# A minibinder against an Asgard LpdD-like protein

The target was an LpdD-like chaperone-like domain-containing protein from the Asgard group, possibly one domain of a longer chain.

Target sequence: MILEKKAGRHIIYLDTKEIGEDLLVTIYGGDEHHIGGVATAYPTESHYRDATTISVSTITLPGHKDYIVANSAAEKICKALEVPTIVTVGIHYDNASRKEIEEIISVVDALVEEAIARYQKAE

The site spanned two target helices, one running through K65 to K76 and the other through R98 to D109, plus a strand at I54 to V56. The binder had 75 residues and met this site mainly with its third helix.

Starting binder: SNYYSRILRMMVRFVNKNYGYDLEVEEEYSEETVEEYMKIIDRIDEKLEEEGDEDEDIEQEFLFKYYTLKRQLNQ

Co-folded model of the target and the binder:
Amino acid sequence: MILEKKAGRHIIYLDTKEIGEDLLVTIYGGDEHHIGGVATAYPTESHYRDATTISVSTITLPGHKDYIVANSAAEKICKALEVPTIVTVGIHYDNASRKEIEEIISVVDALVEEAIARYQKAE
Amino acid sequence: SNYYSRILRMMVRFVNKNYGYDLEVEEEYSEETVEEYMKIIDRIDEKLEEEGDEDEDIEQEFLFKYYTLKRQLNQ
């Protein structure tokens, strides 16, 4: 499934691929497409409670800020859908303004929420 | 653990390293500490908006963390 939404002067894309029950999600856009951050999230069980918790791991690449977005998105998706989730993020805007950065984060969050909603409806 | 604590901890480490603060790095933050620390972080944002940062990459990294954190807290 591919979702898209404009954020400032560029379009941000969110692409999901199902690998069995697991999700691979890629988020990218801007002047250059790349991968600058990766996060994984897994539901885990607590021995004291019959409750699911989320374990998140993040891979940072030097000089990139994408890992914060990947971490946030992976946790949110995995918490909502309760499946192992991997998120890659690669967003690059040359000379991004403060307003554009705020819009990028808002648009990414909106795309993540839309993806969650579509998977929840399919249940 | 609440996922606000993860992003807030990343921001705390960032502002301590780059802006000379001495905030506590914790695995989990109480709601009271989140409110206290967000007031401090909001003031940092105000200063950056007024004065800027000599390093554009540092300012952008702050802003990515800042807006991500604000989104999580406004859920």
């Amino acid at each position: 499934m591919i979702l898209e939404k404009k954020a400032g002067r560029h379009i941000i894309y969110l692409d999901t691929k199902e690998i069995g029950e697991d999700l691979l999600v890629t988020i990218y856009g801007g002047d250059e497409h790349h991968i600058g951050g990766v996060a994984t999230a897994y539901p885990t069980e607590s021995h004291y409670r019959d409750a699911t918790t989320i374990s998140v791991s993040t891979i940072t690449l030097p000089g990139h800020k994408d890992y914060i977005v990947a971490n946030s998105a992976a946790e949110k998706i995995c918490k909502a859908l309760e499946v192992p989730t991997i998120v890659t993020v690669g967003i690059h805007y040359d000379n991004a303004s403060r307003k554009e950065i705020e819009e990028i984060i808002s648009v990414v969050d909106a795309l993540v929420e839309e993806a969650i909603a579509r998977y929840q409806k399919a249940e | 653990s609440n996922y606000y604590s993860r992003i807030l901890r990343m921001m705390v480490r960032f502002v301590n390293k780059n802006y000379g603060y001495d905030l506590e790095v914790e695995e989990e933050y109480s709601e009271e500490t989140v409110e206290e620390y967000m007031k401090i972080i909001d003031r940092i944002d105000e200063k950056l908006e007024e004065e800027g940062d000599e390093d554009e990459d540092i300012e952008q990294e702050f802003l990515f963390k800042y807006y991500t954190l604000k989104r999580q807290l406004n859920q």

All structures and binding changes here were computed by a model, not measured. Each candidate carried one mutation to the incumbent, the best binder so far.

## The binder's loops and flanking helices

Y21→E changed a binder loop residue with no steady target contact. The candidate was predicted to be a weaker hit than the incumbent. E21 made no steady contact either, but the binder's D45 lost its salt bridge to target R98, among other shifts. Any effect was probably indirect.

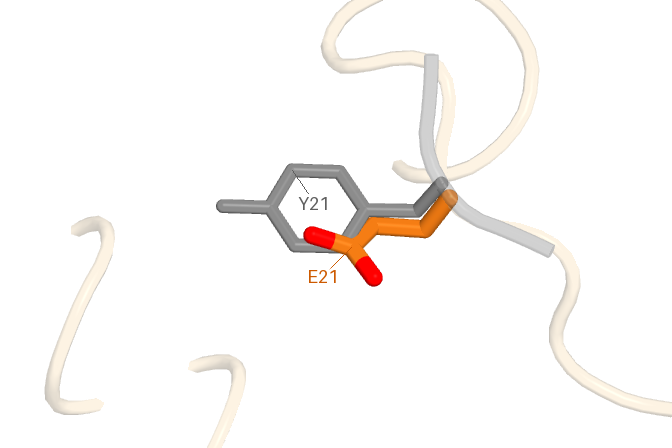
Y21→E, with the old binder overlaid on the new pose and no target residue near enough to draw; close-ups show old side chains gray, new ones orange and target residues blue. Dashes in these pictures mark polar contacts in a single prediction; some don't hold up in repeat predictions, and the text doesn't count them.

Y4→H altered another loop residue without a steady contact. One would expect this variant to bind more tightly, and it became the incumbent. H4 only grazed target E75, while binder R6 gained a hydrogen bond to the backbone of target I54 and binder Q75 gained one to target K76. These may have outweighed some lost packing nearby.

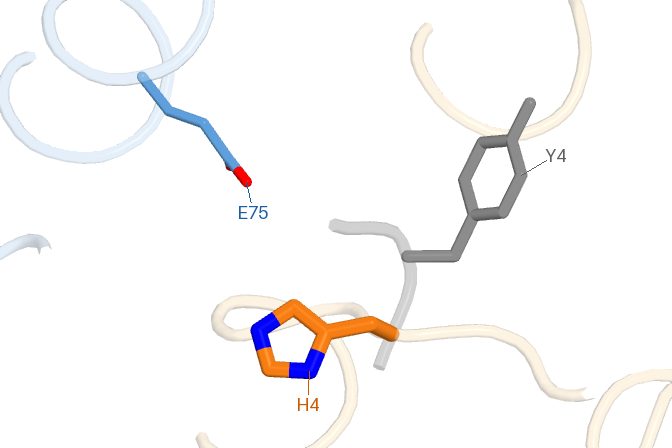
Y4→H near target E75, with the old binder overlaid on the new pose.

D45→N, in the second helix, removed the charge from a salt bridge with target R98. Predicted binding was essentially unchanged, and the mutation was not kept. N45 hydrogen-bonded to R98 and binder E59 formed a new salt bridge with it, perhaps compensating.

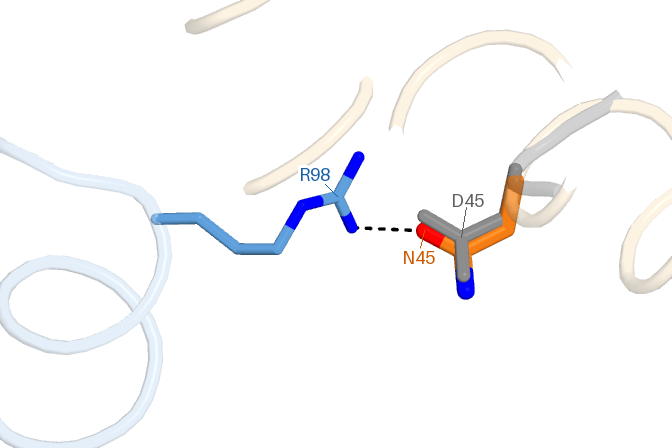
D45→N beside target R98.

R6→H replaced a first-helix arginine that bonded to the target's I54 backbone, packed against V56 and paired with E75. With this mutation, the binder might well bind less avidly, according to the model. H6 traded all of those for a hydrogen bond to target N71, probably lacking arginine's reach and dependable charge.

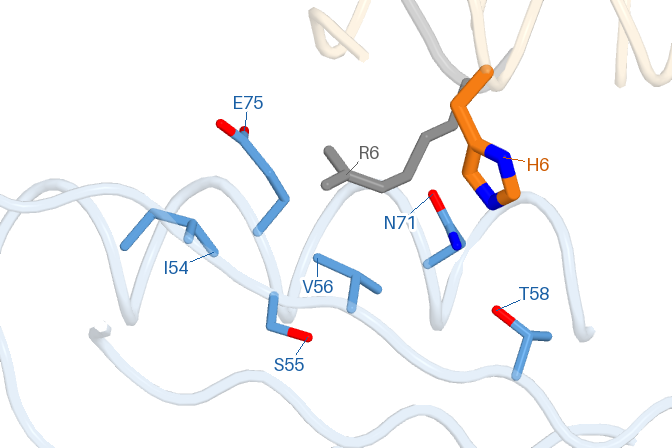
R6→H among target I54, V56, N71 and E75.

## The central face and its surroundings

F64→N changed a third-helix residue that lay against target K65, V69, I101 and I105. The bottom line was far poorer predicted binding. N64 kept only the K65 contact, suggesting that a small polar amide could not cover this largely hydrophobic patch between the target's helices.

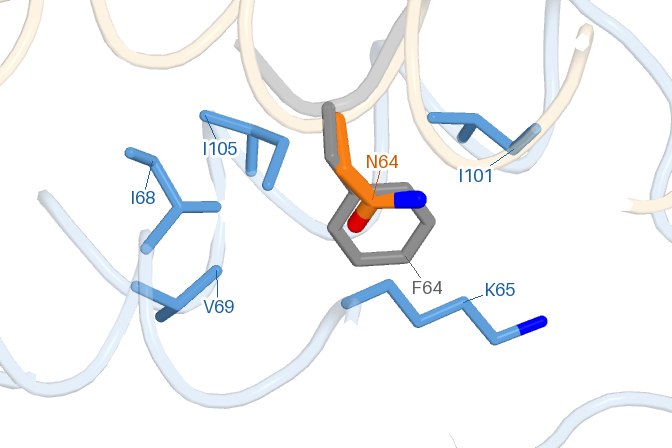
F64→N with target K65, V69, I101 and I105.

E49→W swapped a second-helix glutamate that rested against target R98. This candidate was predicted to be a much weaker hit than the incumbent. W49 still packed against R98, and the contacts did not explain the drop.

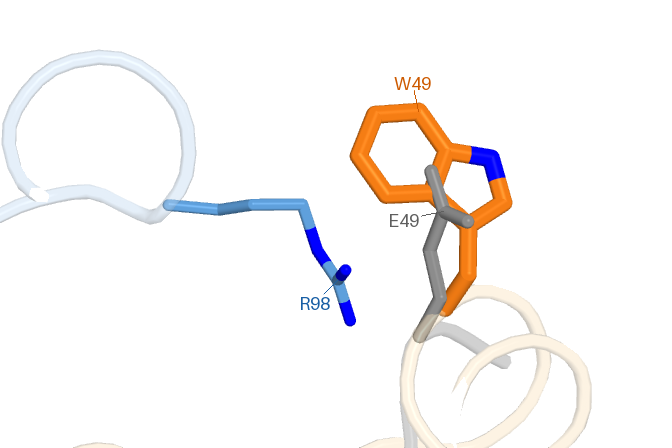
E49→W beside target R98.

E28→M changed a binder loop residue with no steady target contact. One would expect this variant to bind far more weakly. The model could not place it confidently on the target, leaving no contacts to interpret.

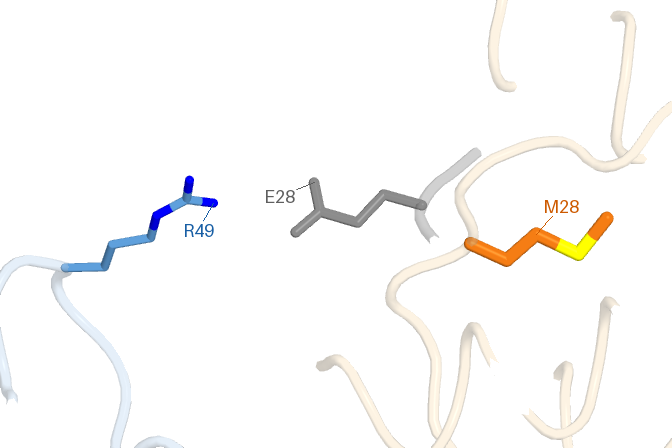
E28→M near target R49, with the variant overlaid on the earlier design's pose.

F64→M returned to the binder ring that touched target K65, V69, I101 and I105. The variant showed reduced binding in the model, though less severely than with asparagine. M64 kept the other contacts but lost V69. Hydrophobic character apparently helped, with the broad ring filling the space best.

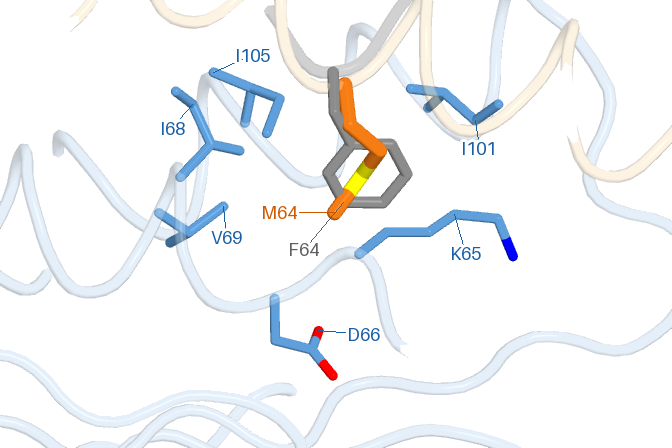
F64→M with target K65, V69, I101 and I105.

E49→A shortened the binder side chain lying against target R98. By the prediction, the binder might well bind just as before, and the incumbent stayed. A49 scarcely reached R98, so the glutamate's packing probably contributed little.

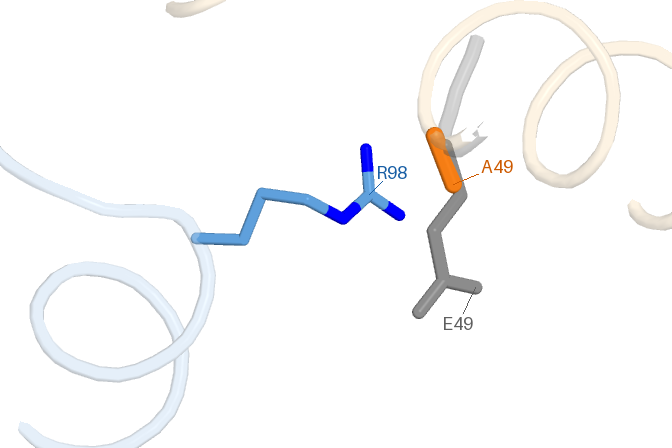
E49→A beside target R98.

## Along the third helix and its neighbors

R71→D reversed the charge of a binder residue that packed against target I105, S106 and D109 and formed a salt bridge with D109. The computed verdict was poorer binding. D71 lost I105 and S106 and sat close to D109, where like charges probably repelled.

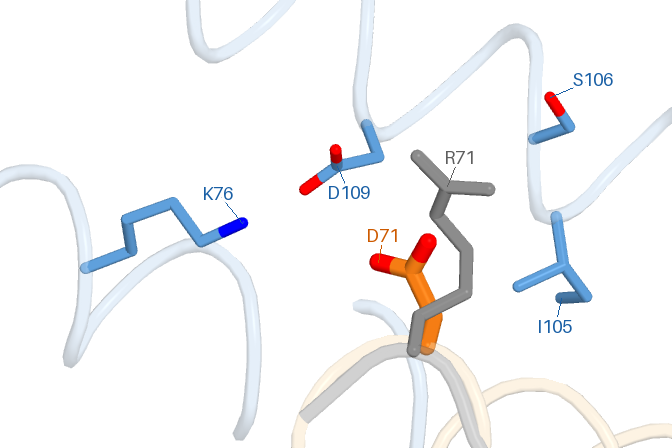
R71→D with target I105, S106 and D109.

K65→L replaced the binder's own K65, which hydrogen-bonded to target Y67 and packed against target I68. The candidate was predicted to be a stronger hit and became the incumbent, carrying H4 with it. L65 gave up the hydrogen bond but kept I68. Leucine plausibly suited that nonpolar neighbor better, with no charge to strip of water.

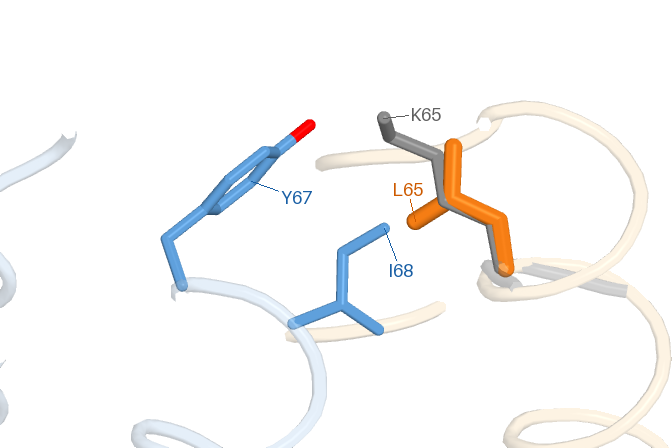
K65→L beside target Y67 and I68.

L65→E put an acid in place of the leucine touching target I68. One would expect far weaker binding from this variant. No reliable pose emerged, so the cause was uncertain, but a carboxylate would be a poor partner for isoleucine.

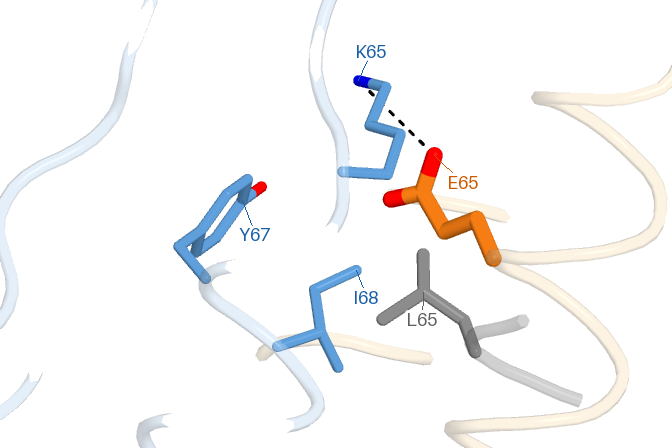
L65→E near target K65, Y67 and I68.

R71→N neutralized the binder arginine that spanned target I105, S106 and D109. The variant showed about the same modelled binding and was not adopted. N71 of the binder packed against D109 and hydrogen-bonded to it, while binder Q72 bonded to target S72. Set beside the aspartate result, this suggested that avoiding repulsion mattered more than keeping the salt bridge.

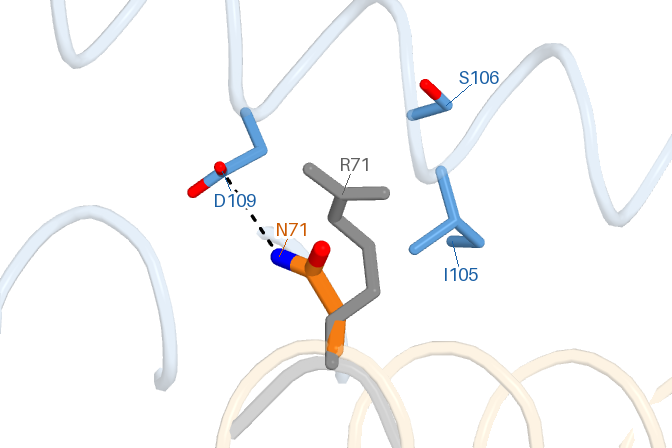
R71→N with target I105, S106 and D109.

L63→D changed a binder leucine that packed against target R98 and I101. With it, the binder might well bind less avidly, the model indicated. D63 retained both contacts and added a salt bridge to R98, while binder Y67 stopped packing against that arginine. Burying charge beside I101 probably cost more than the new pairing returned.

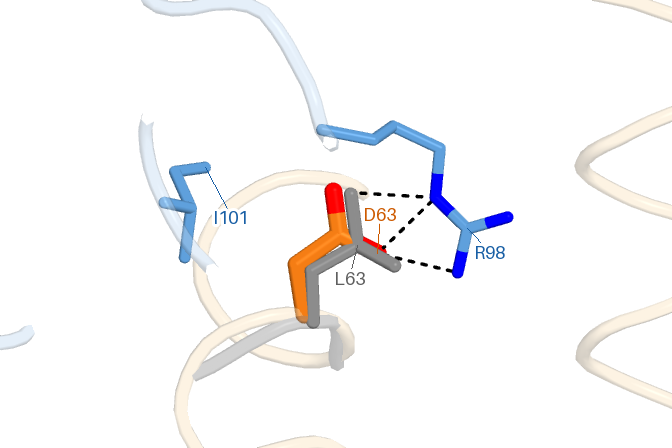
L63→D between target R98 and I101.

E49→Y placed an aromatic ring where the binder's glutamate met target R98. In sum, predicted binding was unaffected, and E49 stayed. Y49 packed against R98 too. Since both alanine and tyrosine were tolerated, neither lost charge nor a ring as such accounted for the tryptophan result.

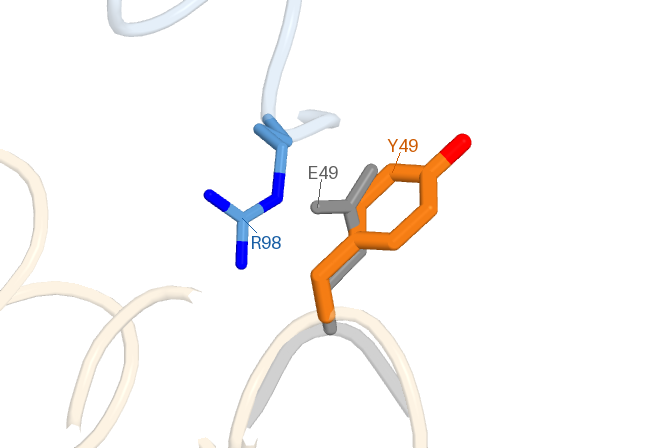
E49→Y beside target R98.

D57→E lengthened a third-helix acid that formed a salt bridge with target K65. The candidate was predicted to be comparable to the incumbent, which remained. E57 made only marginal contact with that lysine, implying that the bridge was dispensable.

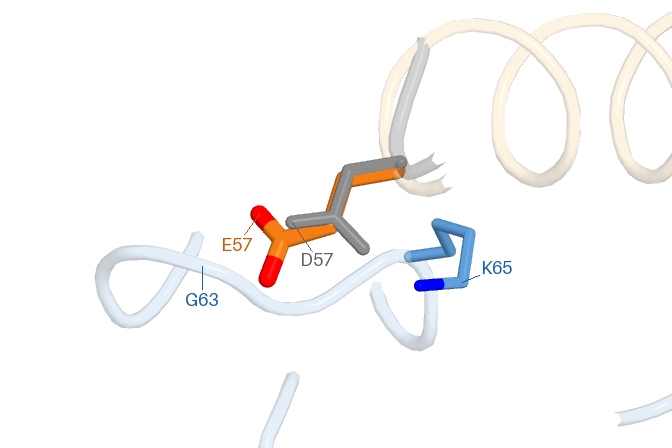
D57→E near target G63 and K65.

L63→P again replaced the binder leucine against target R98 and I101. One would expect this variant to bind much more weakly. The model found no dependable pose. Proline lacks the backbone NH that a helix needs, and it may have distorted the main binding helix.

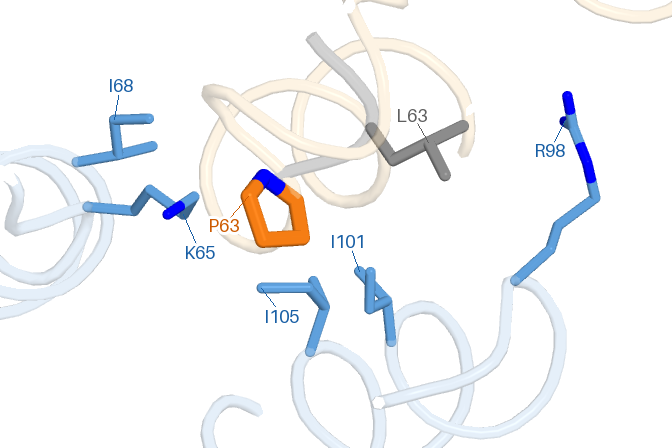
L63→P near target R98, I101 and I105, with the variant overlaid on the earlier design's pose.

## The whole interface

The best design carried Y4→H + K65→L. It was predicted to bind far better than the starting binder, with a confidently modelled interface.

Final binder: SNYHSRILRMMVRFVNKNYGYDLEVEEEYSEETVEEYMKIIDRIDEKLEEEGDEDEDIEQEFLFLYYTLKRQLNQ

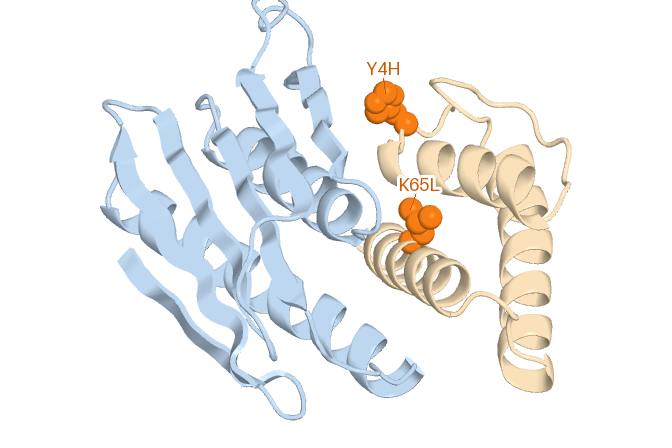
The final complex, with the target pale blue, the binder pale orange and side chains that differ from the start as orange spheres.

The predictions favored a hydrophobic center on an unbroken third helix: phenylalanine at binder position 64 against target V69, I101 and I105, leucine at 63 against target I101, and leucine at 65 against target I68. Binder Y67 also packed widely across target R98, I101, E102 and I105, but was never varied.

At the edges, they favored arginine at binder position 6, reaching target E75 and the strand, and either arginine or asparagine at 71, facing target D109. Histidine was preferred to tyrosine at 4, probably indirectly. Positions 45 and 57 accepted conservative changes, and 49 accepted alanine or tyrosine.

The model disfavored acids at binder positions 63, 65 and 71, proline at 63, smaller side chains at 64, histidine at 6 and tryptophan at 49. It also favored keeping binder Y21 and E28, although neither touched the target steadily.